# A Minibinder at the Surface of PhnG

The target is PhnG, a phosphonate C-P lyase system protein from Halobacteria.

Target sequence: MVDPHDRSDRFELIATCEAATLARFANEVLADDPPLSVRQEPRPQLLMQRVEEPVERRPFNLGEILVTPAEVDLAGERGFAMVPGKAERAALSGAIVDAAVAADHERTPAIVSALDDAAARQREQRQRAWAESKHTAVEFETMEDQQ

Starting binder sequence: SSSFDLSSNPAAMREFRKLLKRFFKRHGRGHLTEDDAASLKAEFKRALQRTDPGISDDEAEAIAAGFVSAARAIFNRQ

Every structure and binding outcome described here comes from computation rather than experiment.

## The first helix and distant partners

Computed for R17S: tighter binding to the target. In the binder's first helix, Arg17 packs against target Gln49, whereas serine forms a hydrogen bond to it. A short polar side chain may suit this amide better than a long, flexible one, although packing elsewhere also rearranges. This candidate becomes the working design.

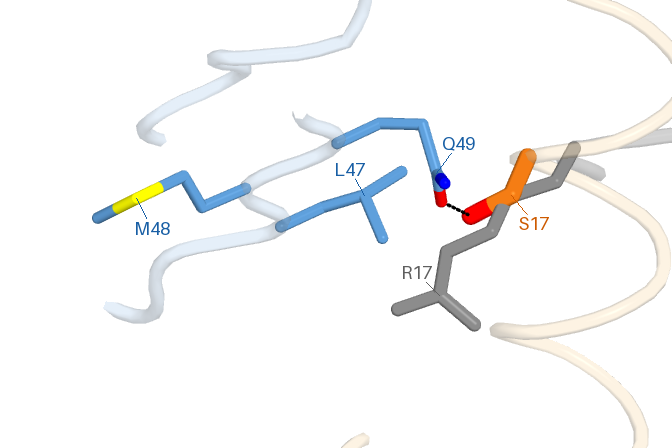
R17S near target Leu47, Met48 and Gln49, with the old side chain gray, the new one orange and target residues blue. These views use one predicted model apiece and draw its polar contacts as dashes; the description keeps to bonds found in a majority of the models.

Together, L20S, E34D and D58S probably impair binding severely. Binder Leu20 lies against target Ile65, while serine meets Met48 instead. Shortening Glu34 in the second helix breaks its salt bridge to target Arg126. In the third helix, Ser58 gives up aspartate's salt bridge to target Arg7 and its packing against Phe11 and Phe80. The cost cannot be assigned to any one change, and none is kept.

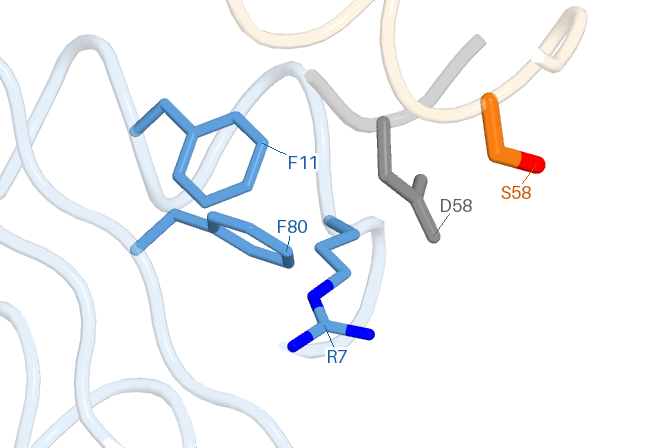
D58S with target Arg7, Phe11 and Phe80.

## The third helix and a connecting loop

The R77Q variant is predicted to bind about as tightly as the working design. Arg77, near the binder's C-terminus, only grazes target Asn61, and glutamine makes no lasting contact. The charge appears to contribute little at this edge, and the working design stands.

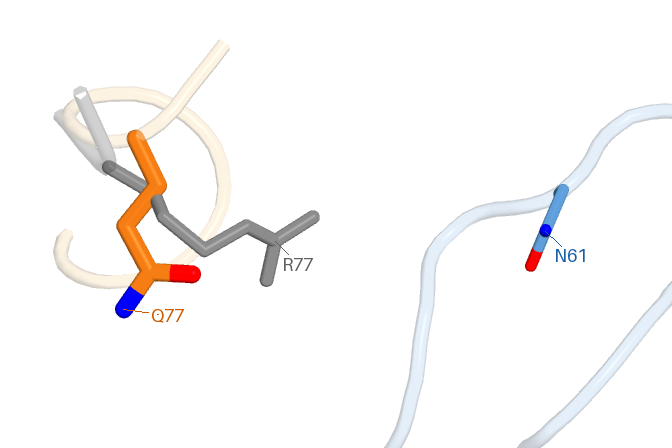
R77Q beside target Asn61.

Following A62M, the target is expected to be bound far worse than by the working design. Ala62 in the binder's third helix rests on target Phe11. Methionine also reaches Arg78 and Phe80, but the binder shifts, and its Lys41 loses a salt bridge to target Glu12. The likely reading is that the helix sits too close to the target here to accommodate a long side chain. Alanine stays.

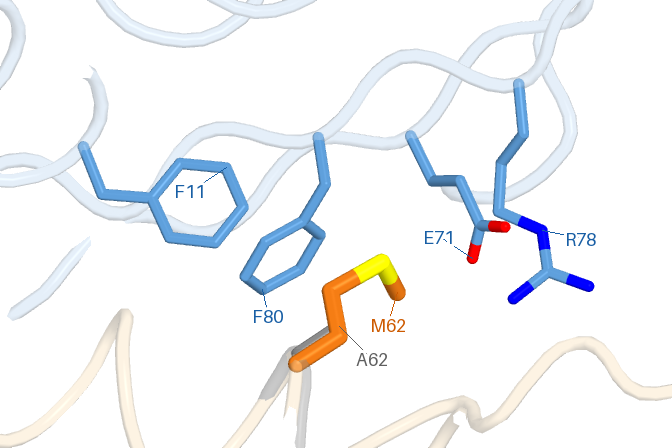
A62M with target Phe11, Glu71, Arg78 and Phe80, the old binder laid onto the new pose.

Given G30P, predicted binding drops sharply. Neither residue holds a contact with the target from this loop between the binder's first two helices, so direct contacts do not explain the result. Glycine can adopt backbone angles closed to proline, and the turn may need that freedom. The change is discarded.

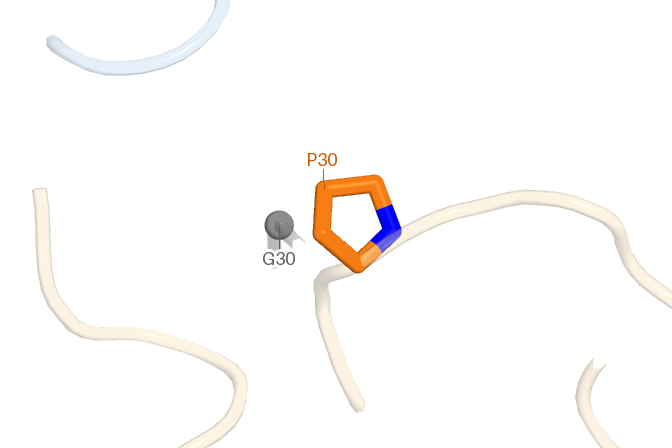
G30P, with no target residue close enough to be drawn.

For the A70V variant, the modelled strength of binding shrinks greatly. Binder Ala70 fits against target Ile65 and Pro84. Valine keeps Pro84 but trades Ile65 for Leu47, while the binder's nearby Phe67 comes away from target Val67. A branched side chain may crowd this closely fitted stretch of the third helix, so alanine is retained.

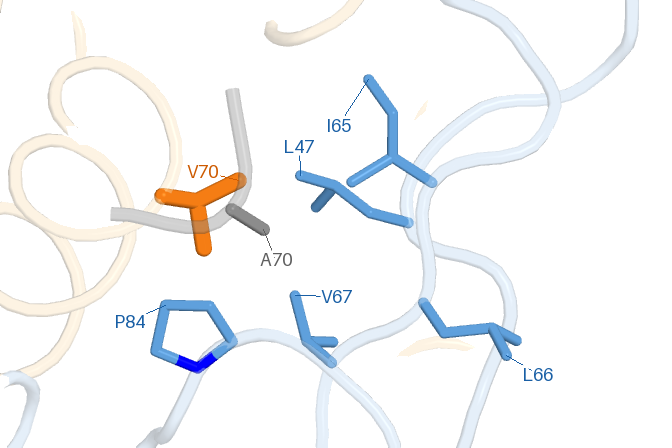
A70V among target Leu47, Ile65, Leu66, Val67 and Pro84.

Computed for D58M: much weaker binding to the target. Methionine still lies against target Arg7 and Phe80, but lacks binder Asp58's salt bridge to Arg7 and its contact with Phe11. The lost charge pair may contribute, as may placing a long nonpolar chain beside the arginine. The working design keeps aspartate.

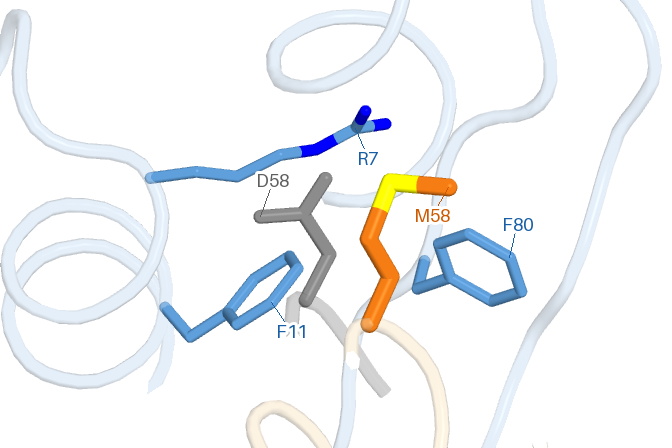
D58M with target Arg7, Phe11 and Phe80.

I63V probably weakens binding a great deal. Both side chains reach target Met82 from the binder's third helix, but with valine, binder Phe4 loses its own contact with that methionine. Isoleucine's extra carbon may help hold this hydrophobic cluster together, though the contact differences are modest for so large an effect. Ile63 remains.

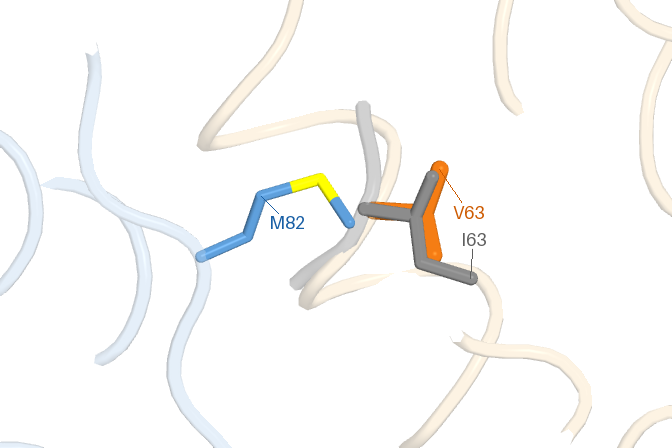
I63V beside target Met82.

## The N-terminal loop and the target's strands

The candidate combining L6F, L20N and R77Q is predicted to bind far less tightly than the working design. Phe6 preserves the binder's backbone hydrogen bond to target Gln45 and adds packing against Gln45 and Leu47. Asn20 meets target Met48 in place of Ile65, and Gln77 again loses the faint touch on Asn61.

R77Q alone has little predicted effect, which points toward the other changes. Both polar replacements of binder Leu20 accompany large losses, suggesting a need for hydrophobic bulk, but neither is tested alone. The candidate is set aside.

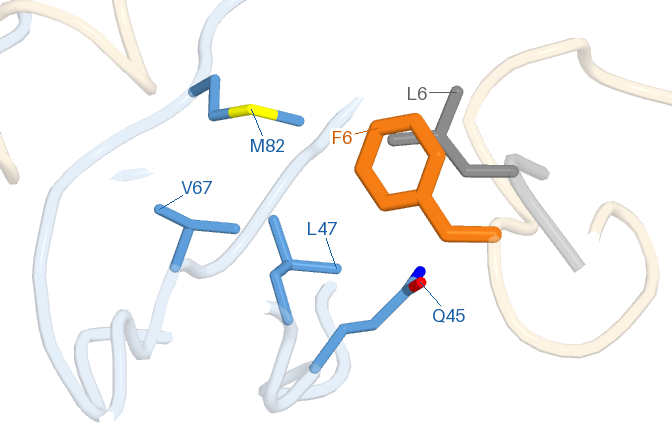
L6F with target Gln45, Leu47, Val67 and Met82.

Following D5S, the target is expected to be bound much more weakly. Asp5 in the binder's N-terminal loop only brushes target Gln40 and Gln45, and serine brushes Gln45. The larger difference is next door, where binder Phe4 loses its packing against target Gln40, Pro69 and Phe80. Aspartate may help position its aromatic neighbor, and it is kept.

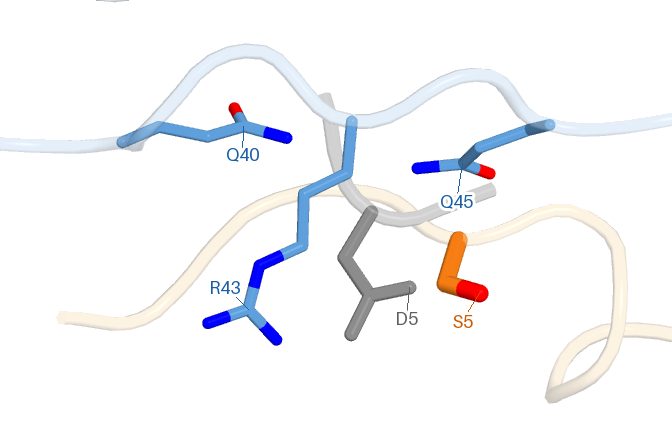
D5S near target Gln40, Arg43 and Gln45.

## The hydrophobic face around target Ile65, Val67 and Pro84

With I74T, predicted binding drops. Late in the third helix, binder Ile74 packs against target Ile65, which threonine scarcely reaches. A smaller, more polar side chain presumably covers this nonpolar patch less well. The working design is unchanged.

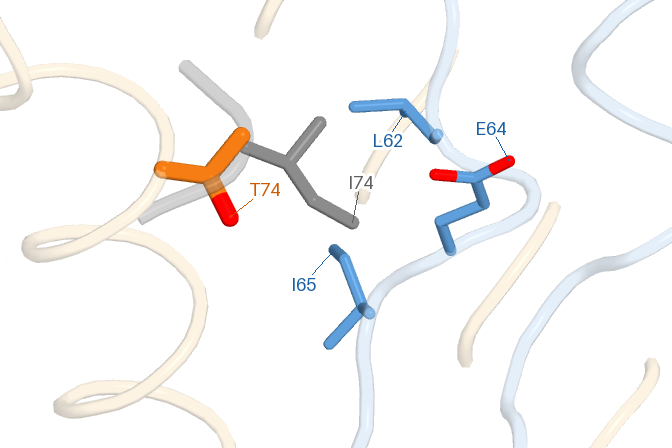
I74T with target Leu62, Glu64 and Ile65.

For the F67L variant, the computed strength of binding grows. Binder Phe67 spans target Leu47, Ile65 and Val67, whereas leucine rests on Val67 alone. Elsewhere, binder Asp5 gains a backbone hydrogen bond to target Gln40 and binder Arg29 a salt bridge to target Glu53, while some packing is lost. The smaller hydrophobic residue may let the binder settle more comfortably despite touching less surface itself. F67L enters the working design.

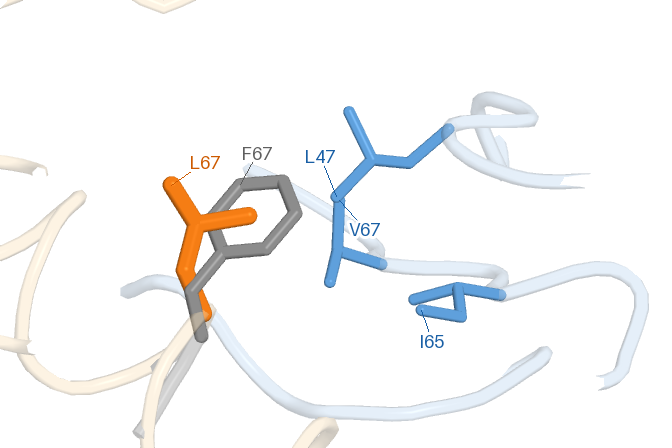
F67L with target Leu47, Ile65 and Val67.

Computed for S7K, M13R and S69V together: tighter binding to the target. Binder Lys7 gives up serine's backbone hydrogen bond to target Gln45, and Arg13 only skims target Leu46 and Leu47, where methionine packs against Leu47. In the third helix, Val69 keeps serine's contact with target Pro84 and extends to Ala15 and Thr16. Binder Phe4 also gains a backbone hydrogen bond to target Gln40 and packing against Gln45 and Met82.

Valine's nonpolar branches plausibly suit the patch it covers, but its share of the gain is not isolated. All three changes are carried forward.

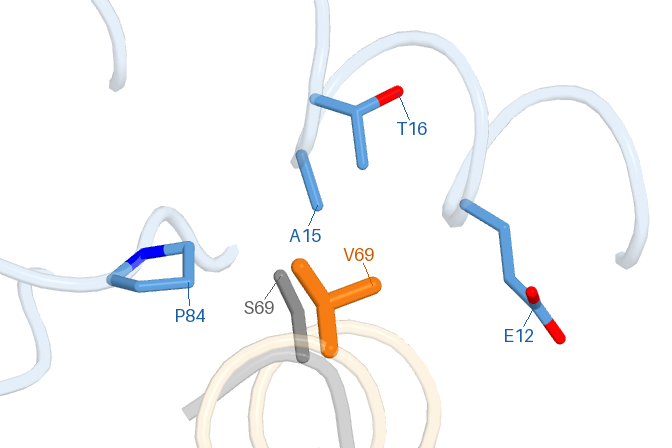
S69V with target Glu12, Ala15, Thr16 and Pro84.

A73I probably impairs binding severely. Binder Ala73 has no persistent target contact, and isoleucine reaches Pro84. At the same time, binder Leu67 parts from target Val67 and binder Phe4 loses its packing against Gln45. The added bulk may prop the third helix away from the surface, so alanine stays.

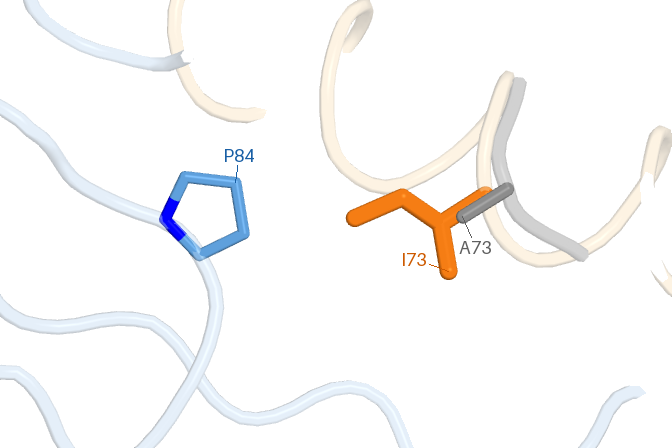
A73I beside target Pro84.

## The patch around target Arg7, Phe11 and Phe80

Introduced into the current working design, A62M is predicted to give far weaker binding. Binder Ala62 now touches target Phe11 and Phe80, and methionine adds Ala81 and Met82. No lost contact accounts for the result, but crowding would fit both this candidate and the earlier A62M. The change is again rejected.

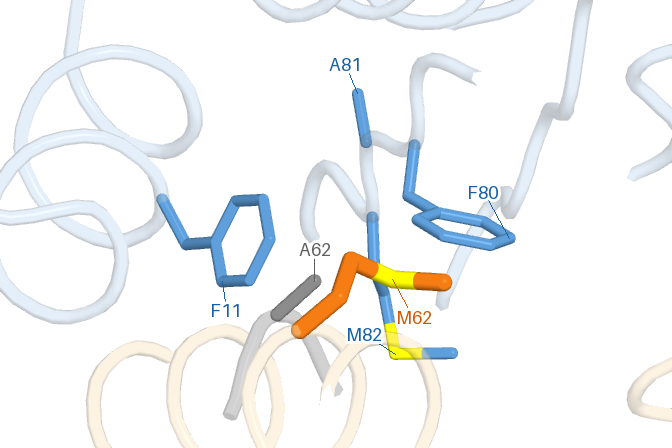
A62M with target Phe11, Phe80, Ala81 and Met82.

Following D5L, F16W and D58K, the target is expected to be bound far worse. The model finds no reliable placement for this binder, so its new contacts cannot be read. The changes remove the aspartate beside binder Phe4, enlarge the ring that rests on target Leu47, and put a positive charge where Asp58 pairs with target Arg7. Any of these could be costly, and none is adopted.

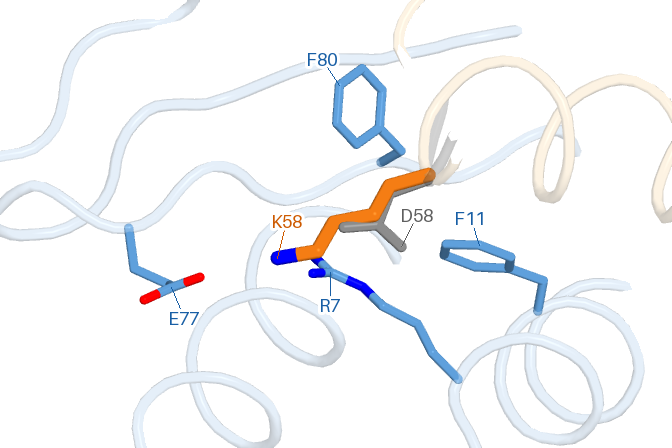
D58K with target Arg7, Phe11, Glu77 and Phe80.

Given S3P, H31L and A62M, modelled binding falls steeply. Proline removes binder Ser3's slight contact with target Arg39 and Gln40, while loop position 31 stays clear of the target with either side chain. Met62 reaches target Arg7 as well as Phe11 and Phe80. The binder shifts, and its Phe4 loses the backbone hydrogen bond to target Gln40 and packing against Gln45 and Met82. A62M could suffice to explain the decline, given its effect alone, so the loop changes cannot be judged. The working design stands.

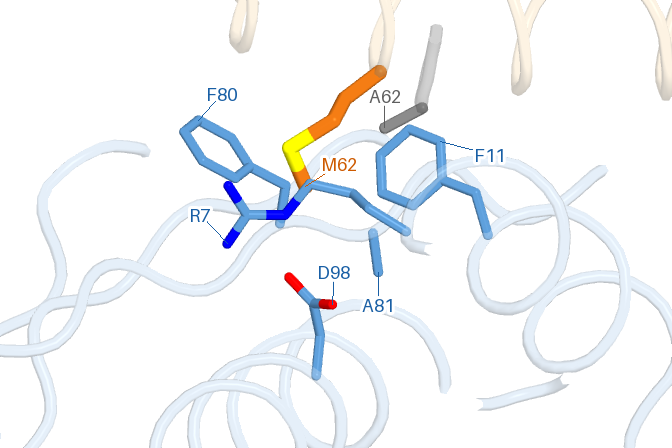
A62M with target Arg7, Phe11, Phe80, Ala81 and Asp98.

For the variant carrying F24S, D58S and E59K, the predicted strength of binding holds roughly level. Binder Ser24 keeps phenylalanine's contact with target Phe60 but loses Leu62. Ser58 still meets target Phe80 but gives up the salt bridge to Arg7. Binder Glu59 sits near the like charge of target Glu71, and lysine turns that encounter into a salt bridge.

The new charge pair may offset the losses, although the binder also shifts and the effects cannot be separated. The Arg7 salt bridge thus appears dispensable in at least this combination. The candidate is not carried forward.

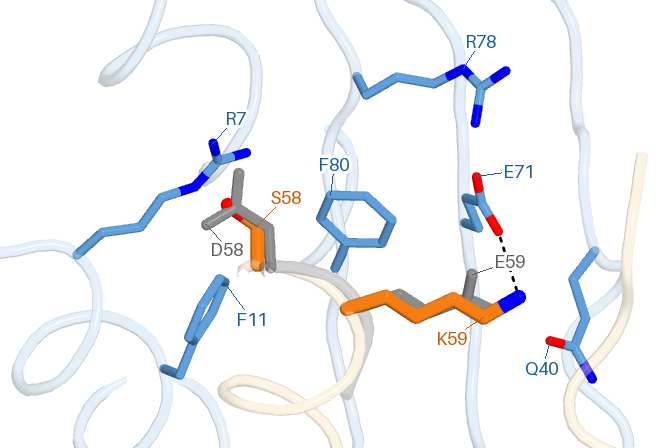
E59K and D58S with target Arg7, Phe11, Gln40, Glu71, Arg78 and Phe80.

## The assembled interface

The best design carries S7K, M13R, R17S, F67L and S69V. It is predicted to bind far better than the starting binder, and its interface is modelled with confidence.

Final binder sequence: SSSFDLKSNPAARREFSKLLKRFFKRHGRGHLTEDDAASLKAEFKRALQRTDPGISDDEAEAIAAGLVVAARAIFNRQ

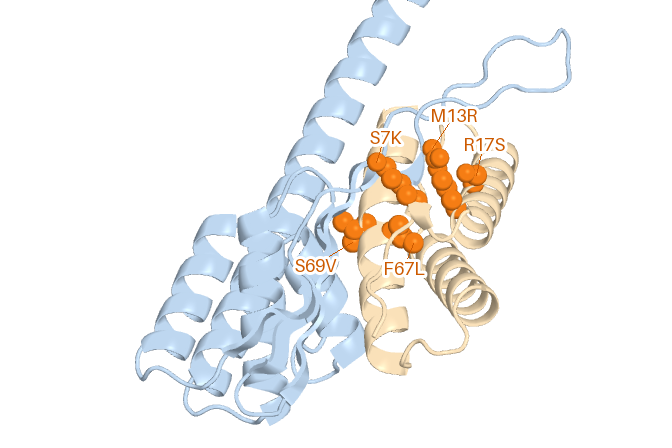
The whole final complex, with the target pale blue, the binder pale orange and side chains that differ from the start shown as orange spheres.

## What the predictions favor

The predictions favor a third helix that lies close to the target, with side chains sized to the available room. Alanine suits binder position 62, against target Phe11 and Phe80, and positions 70 and 73, near target Pro84. Medium hydrophobic residues fill the spaces between: Ile63 on target Met82, Leu67 on target Val67 and Ile74 on target Ile65. Binder Val69 covers target Ala15, Thr16 and Pro84, though its benefit is seen only in combination.

Along the target's strands, the favored design uses the backbone of binder Phe4 and Leu6 for hydrogen bonds to the Gln40 and Gln45 edge, with Asp5 kept between them. Binder Phe16 and Leu20 provide nonpolar cover for target Leu47, and serine is preferred to arginine at position 17.

Charge pairs complete the modelled interface, joining binder Lys41 to target Glu12 and binder Asp58 to target Arg7. Aspartate is the safest choice at 58, and a lysine at 59 facing target Glu71 deserves a test on its own.

The predictions argue against enlarging the close-set alanines, trimming Ile63 or Ile74, replacing Gly30 with proline and, less certainly, making position 20 polar. On this surface, a side chain that touches more of the target often gives weaker predicted binding, so each change is best judged by the fit of the whole binder.